# Designing a nanobody against a PadR protein

The target is a transcription regulator PadR N-terminal domain-containing protein from Deinococcus.

Target sequence: MARVPHTSPHTRAVLAALLAAYPAHRYGYDLSKQTELKSGTLYPILQRLHEQGYLVAEWEASPHAGKPPRHIYRLTEDGLRLAREQRGENQRLRLKGALA

Starting nanobody, numbered sequentially along the chain: QVQLVETGGGLVQPGGSLRLSCTASGFTNPLSLDNWVRQAPGKGLEWLSGIPRSSNTTYYADSVKGRFTISRDNAKNTLYLQMNSLQPDDTAVYFCAKWLGGGSDDSDLEDLFPYWGQGTQVTVSS

Co-folded model of the target and the binder:
């Protein structure tokens, strides 16, 4: 399957979480909860996706006194295409009888 | 491996000023937030200020806004905190910390930040 990029299961989980929110953004802590990935795994993935142009990242002031700002993320147009392609390839593989 | 080293602490009289520095070594994530946090004797951690690595937008806790200024020099991997109009209740150990945006809203600061320095003591006393 020459069109399927070599993404890890963790990377696909992050893309799926961002796709589910598109066009809205996600907070970093929401992504950690949804993917069940801890910061040591999650943030290297987010960094790579950002470097590759698949997501944008912004900081938003916390509404709570004494708390640091919160990181928000959303897919770029390229990220949206990648995320949809990864979802579609997974569905095609399941229909061909591949084990989940 | 990420290491953070704070310098610039010391004894200062009320009304005085100090400038803290935090030198980082190791890989720096461009999505990180660089922070100053303090712990006064017998108290919990208090977040003071943050600056994203990727922008010049600065964030401050109300307790220090107008008196403290965060800045950085990315070429030197150095974070600064200029502290003016210091008062005795600013006495604390001051830490720099890096955060990648993880954790929940109810997480303690210690659990939010994966990278911490060892701290530098600031004492404000006559």
């Amino acid at each position: 399957m020459a069109r399927v990029p070599h993404t890890s299961p963790h990377t696909r989980a992050v893309l799926a979480a961002l796709l589910a929110a598109y066009p809205a953004h996600r907070y970093g802590y929401d992504l950690s909860k949804q993917t069940e990935l801890k910061s040591g795994t999650l943030y290297p993935i987010l960094q790579r996706l950002h470097e590759q142009g698949y997501l944008v990242a912004e900081w938003e002031a916390s509404p709570h006194a004494g708390k640091p700002p919160r990181h928000i993320y959303r897919l770029t147009e390229d990220g949206l295409r990648l995320a949809r392609e990864q979802r579609g390839e997974n569905q095609r593989l399941r229909l061909k009888g591949a084990l989940a | 491996q990420v290491q953070l080293v704070e310098t610039g602490g010391g004894l200062v009289q009320p009304g005085g000023s100090l400038r803290l520095s935090c030198t980082a070594s190791g890989f720096t994530n461009p999505l990180s937030l660089d922070n100053w946090v303090r712990q006064a004797p017998g108290k919990g951690l208090e977040w003071l200020s943050g600056i994203p690595r990727s922008s010049n937008t600065t964030y401050y806790a109300d307790s220090v806004k107008g008196r403290f200024t965060i800045s950085r020099d990315n070429a030197k991997n150095t974070l600064y905190l200029q502290m003016n109009s210091l008062q005795p209740d600013d006495t604390a150990v001051y830490f720099c910390a890096k955060w990648l945006g993880g954790g929940s809203d109810d997480s303690d600061l210690e659990d939010l930040f994966p990278y911490w320095g060892q701290g530098t003591q600031v004492t404000v006393s006559s």

Every structure and binding outcome here is a computed prediction, not a measurement.

Round 1. The N29->S + L100->Y change to the binder is predicted to be about neutral for binding. S29 gains a hydrogen bond to target Q47, and Y100 reaches target S39 as well as Y43. Binder Y59 loses its hold on target W59, however, which may offset those gains. The starting design remains the template, the best design so far.

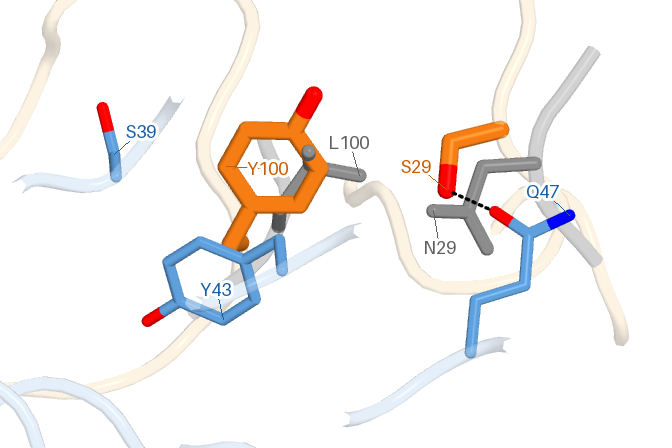
N29->S + L100->Y beside target S39, Y43 and Q47, with old side chains gray, new ones orange and target residues blue. Throughout, dashed lines are the polar contacts of just the one model drawn; only those that persist from model to model count as bonds in the text.

Round 2. For the N29->F + G103->A variant, predicted binding is essentially unchanged. F29 rests against target Y43, which the asparagine only grazes, while A103 stays at the fringe near target Y29. The extra contact brings no clear benefit, and neither swap is kept.

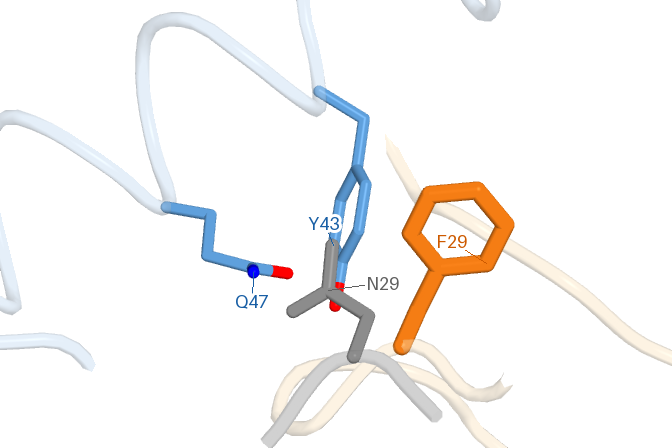
N29->F beside target Y43 and Q47.

Round 3. The L31->H + L33->K variant is expected to bind far less tightly than the template. L31 normally nestles among target L46, Q47, H50 and H71, and L33 lies against target W59 and P69. The variant has no reliable pose, but polar replacements plausibly suit these largely nonpolar contacts poorly.

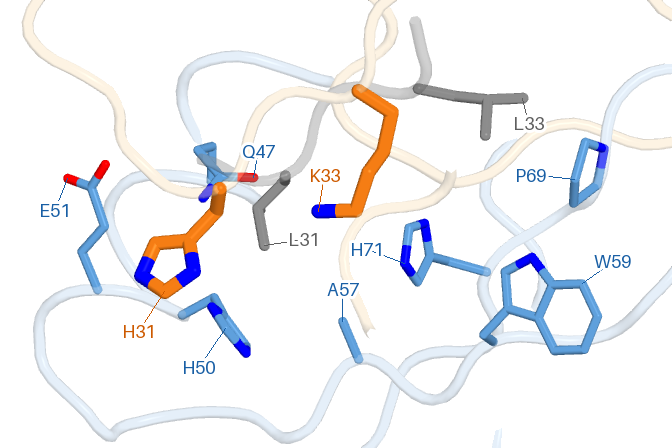
L31->H + L33->K near target Q47, H50, W59, P69 and H71.

Round 4. The P52->L + Y59->F change hurts predicted binding. Both original residues touch target W59, and binder Y59 also hydrogen-bonds to its backbone. Phenylalanine lacks the hydroxyl for that bond, a possible cost, though the variant cannot be placed with confidence.

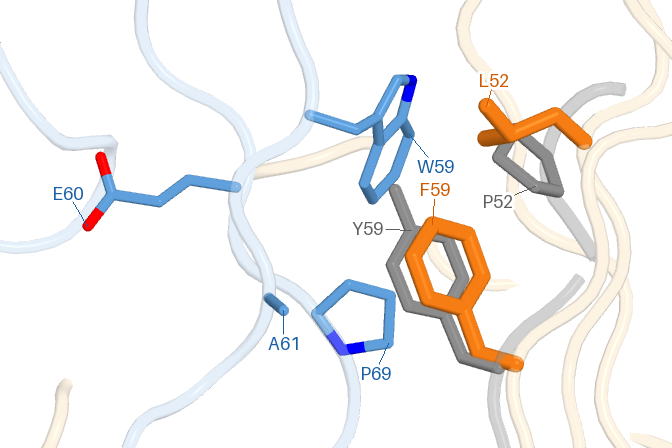
P52->L + Y59->F near target W59, E60, A61 and P69.

Round 5. For the P52->L + S104->G variant, the modeled interface binds worse. In the template, P52 meets target W59 and S104 skims target Y29; the new contacts are uncertain. Two setbacks now share P52->L, which casts suspicion on it without isolating it.

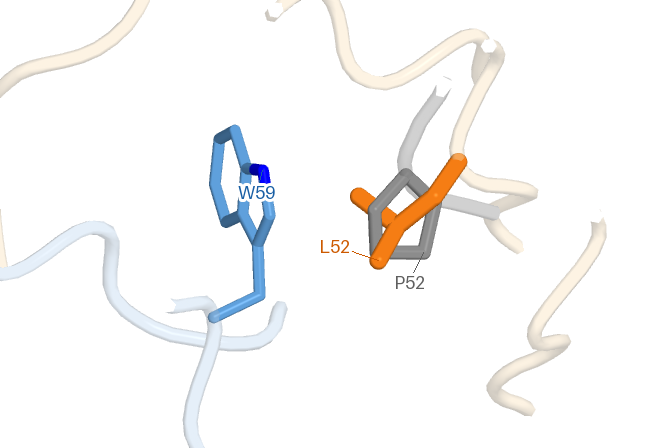
P52->L beside target W59.

Round 6. The F27->M + N35->K + G103->Y variant is predicted to bind much more weakly than the template. The original residues only brush target Q47, P68 and Y29, respectively, and no dependable pose emerges, so contacts do not explain the drop.

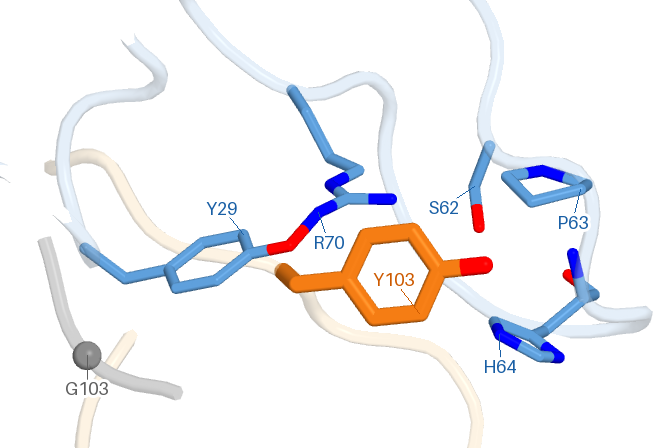
G103->Y, laid onto the template's pose, near target Y29, S62, H64 and R70.

Round 7. The W99->M + G102->F change helps predicted binding. G102 offers just a backbone hydrogen bond to target Y43, whereas F102 fits against G28, S39, L42, Y43 and L46 on the target's helices. M99 keeps target W59 and P68 but gives up P69. Burying the new ring in a largely hydrophobic pocket is a likely benefit, although the swaps are not separated here. Both enter the template.

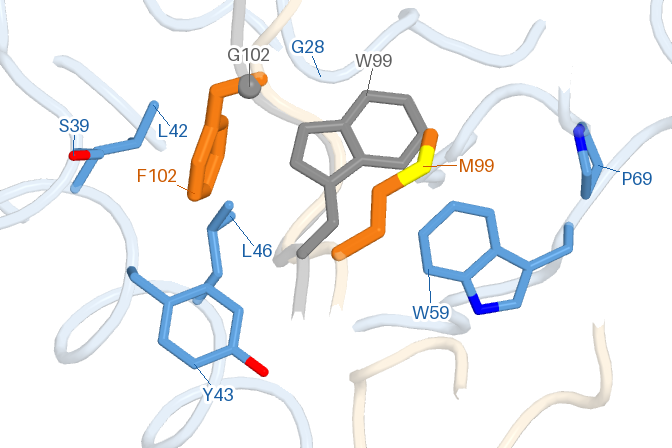
W99->M + G102->F among target G28, S39, L42, Y43, L46 and W59.

Round 8. For the S104->R + F113->R variant, computed binding is far worse. R104 lies against target Y29, as the template's serine now does, and R113 loses a faint contact with target P68. Binder M99 also leaves target W59, and binder L100 loses its backbone hydrogen bond to target H71. The arginines may distort CDR3, the long binding loop that carries all these binder residues.

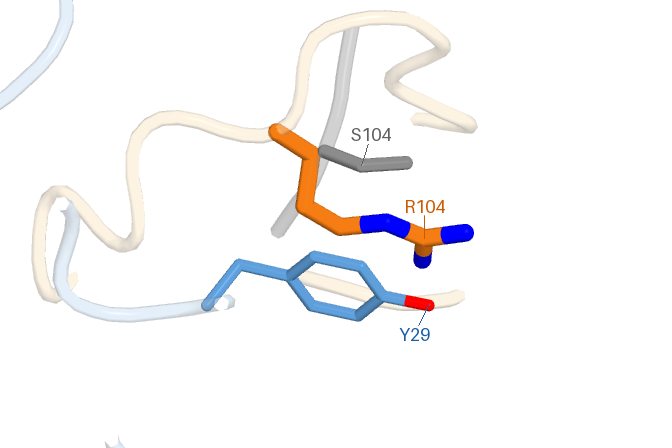
S104->R beside target Y29.

Round 9. The G103->A + D105->E + P114->D variant is expected to bind more tightly than the template. The longer E105 preserves the salt bridge to target R70 and the backbone hydrogen bond to target K67, while A103 and D114 hardly reach the target. Elsewhere, binder L31 gains a backbone hydrogen bond to target W59, so better overall seating may be responsible. All three swaps carry forward.

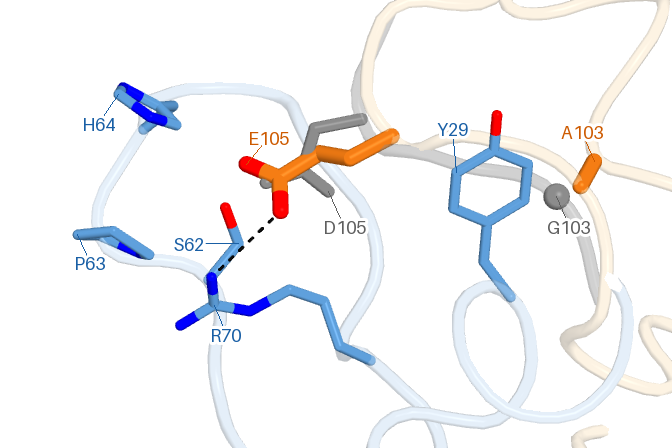
G103->A + D105->E near target Y29, S62, H64 and R70.

Round 10. The P30->E + F102->G + E105->D change badly hurts predicted binding. Glycine vacates the pocket that F102 fills, and E30 retains little of the proline's contact with target Q47. D105 keeps the salt bridge to target R70 but loses the bond to K67. The empty pocket is a plausible cause, though all three positions lose contact.

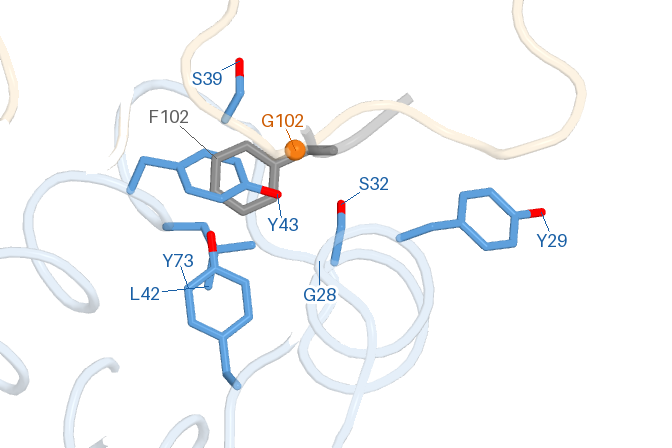
F102->G among target G28, Y29, S39, L42 and Y43.

Round 11. For the D108->P + L112->R variant, the modeled interface binds better. Position 108 has no lasting target contact before or after, and R112 leans on target P68 just as leucine does. What is new is a salt bridge from binder D106 to target K67, suggesting that the swaps help indirectly by shaping the loop. Both join the template.

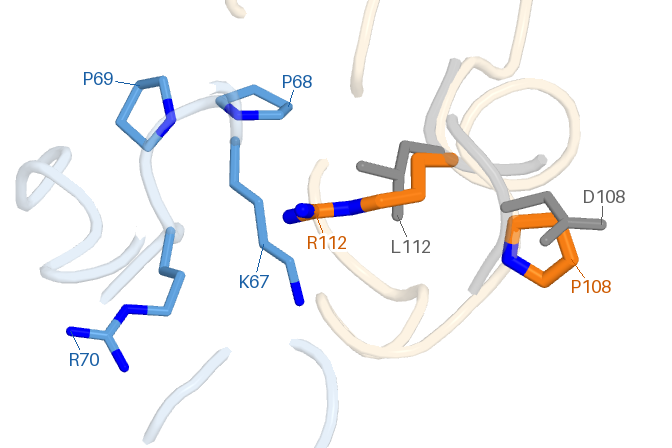
D108->P + L112->R with target K67, P68, P69 and R70.

Round 12. The P52->W + E105->Y variant is predicted to bind less tightly than the template. W52 spreads from target W59 onto A57 and E58. Y105 still touches target K67 and R70, but the uncharged ring cannot form the R70 salt bridge, and the hydrogen bonds to target S62 and K67 disappear. Binder D106 loses its bridge too. These polar losses may outweigh the added packing.

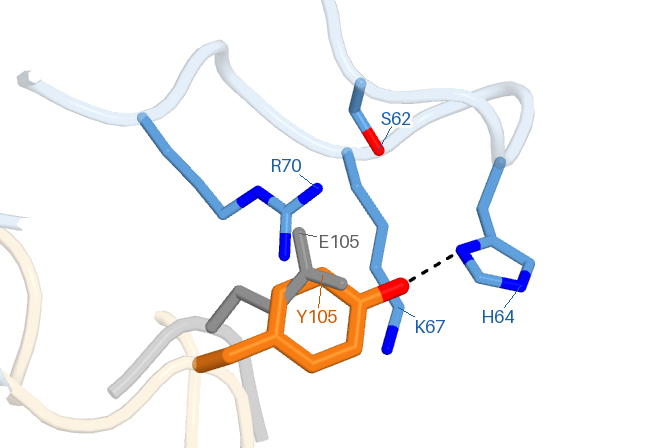
E105->Y near target S62, H64, K67 and R70.

Round 13. The A103->Y + R112->I change sharply weakens predicted binding. Where alanine only grazes target Y29, Y103 reaches target K67, P68 and R70, while I112 keeps the P68 contact. Hydrogen bonds from binder L31 to target W59 and binder E105 to target S62 are lost, so making room for tyrosine may disturb the wider fit.

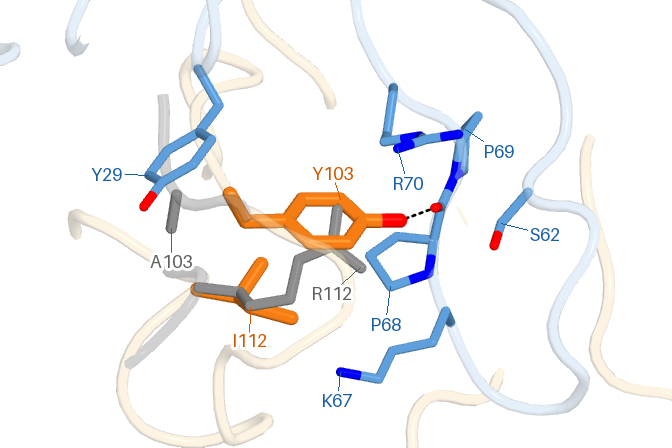
A103->Y + R112->I near target Y29, K67, P68 and R70.

Round 14. For the F102->L + R112->Y variant, computed binding is worse. L102 occupies the helical pocket but, unlike phenylalanine, falls short of target L46. Y112 still meets target P68, yet the bridge from binder D106 to target K67 breaks. Either loss could matter.

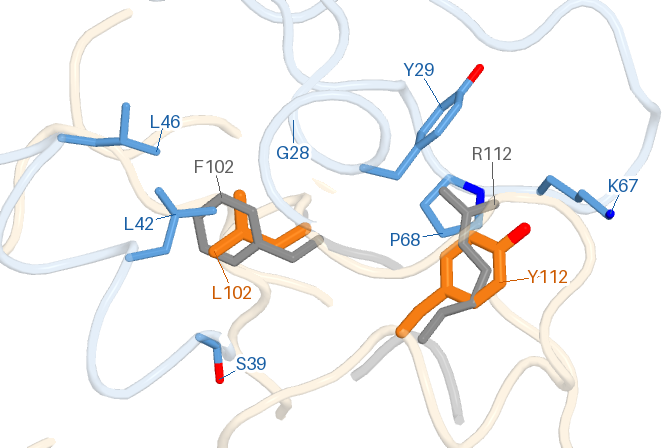
F102->L + R112->Y with target G28, S39, L42, L46, K67 and P68.

Round 15. The P30->Y + L100->I + S104->V variant is expected to bind far less tightly than the template. Y30 extends beyond target Q47 to H50 and E51 and adds hydrogen bonds, while I100 and V104 keep their predecessors' contacts. The cost may lie elsewhere, as binder D106 parts from target K67 and binder R112 from target P68.

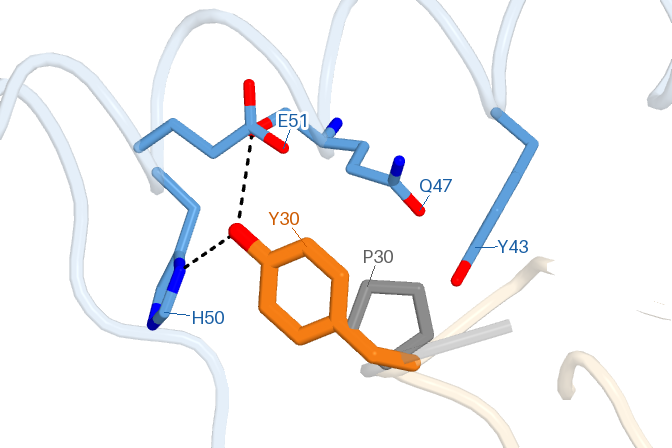
P30->Y beside target Y43, Q47, H50 and E51.

Round 16. The F102->L + A103->G + R112->G change hurts predicted binding. Leucine again misses target L46, and G103 remains peripheral. With no side chain, G112 lets go of target P68, and binder D106 again loses its salt bridge. A less well filled pocket and a looser loop are both reasonable explanations.

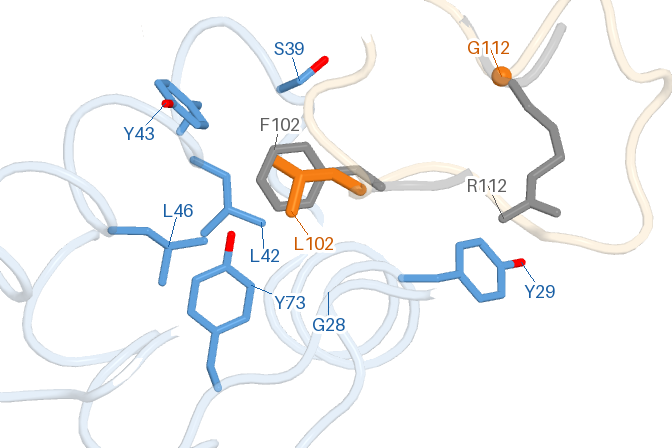
F102->L + R112->G with target G28, S39, L42, Y43 and L46.

Round 17. For the P30->S + S104->F variant, the modeled interface binds worse. S30 keeps only a trace of the proline's contact with target Q47, and F104 sits against target Y29 as serine does. Losing proline's rigidity may contribute, but the contacts reveal little more.

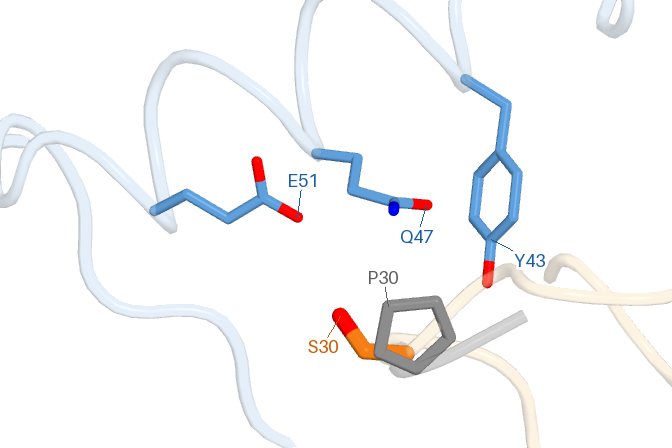
P30->S near target Y43, Q47 and E51.

The best design is the template from round 11, which carries W99->M + G102->F + G103->A + D105->E + D108->P + L112->R + P114->D. It is predicted to bind far better than the starting nanobody, with a confidently modeled interface.

Final sequence: QVQLVETGGGLVQPGGSLRLSCTASGFTNPLSLDNWVRQAPGKGLEWLSGIPRSSNTTYYADSVKGRFTISRDNAKNTLYLQMNSLQPDDTAVYFCAKMLGFASEDSPLEDRFDYWGQGTQVTVSS

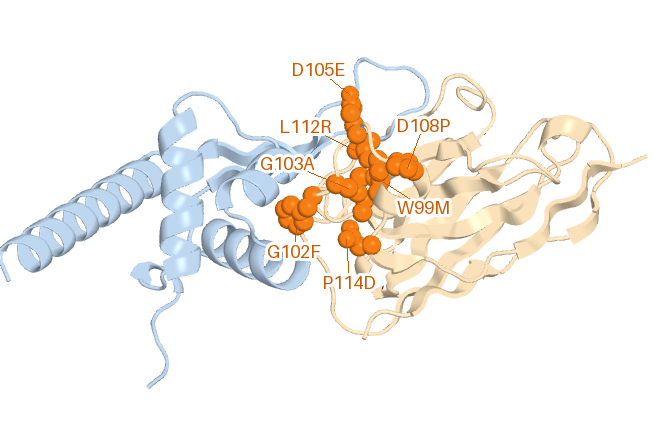
The final complex, with the target pale blue, the binder pale orange and side chains that differ from the start as orange spheres.

On this target, the predictions favor nonpolar packing against the helices and the neighboring strands. The pocket lined by target L42, Y43 and L46 appears to prefer phenylalanine at binder position 102 over leucine or glycine. Binder P30, L31 and L100 cover target Y43 and Q47, with both leucines making backbone hydrogen bonds to target H71. Binder L33, P52, Y59 and M99 surround target W59, and the tyrosine adds a hydrogen bond.

Along the target's loop, the predictions favor acidic side chains, with binder E105 paired with target R70 and binder D106 with target K67. Binder W47, L109 and R112 rest on target P68, and binder P108 and R112 together may help position the acids.

The swaps to be wary of are polar residues at binder positions 31 and 33, replacements for P30 or P52, tyrosine at 103, larger side chains at 104, and anything that breaks the salt bridges. Each appears only alongside other swaps, so these cautions are inferences. Extra contact at one position repeatedly fails to improve predicted binding when established contacts are lost elsewhere.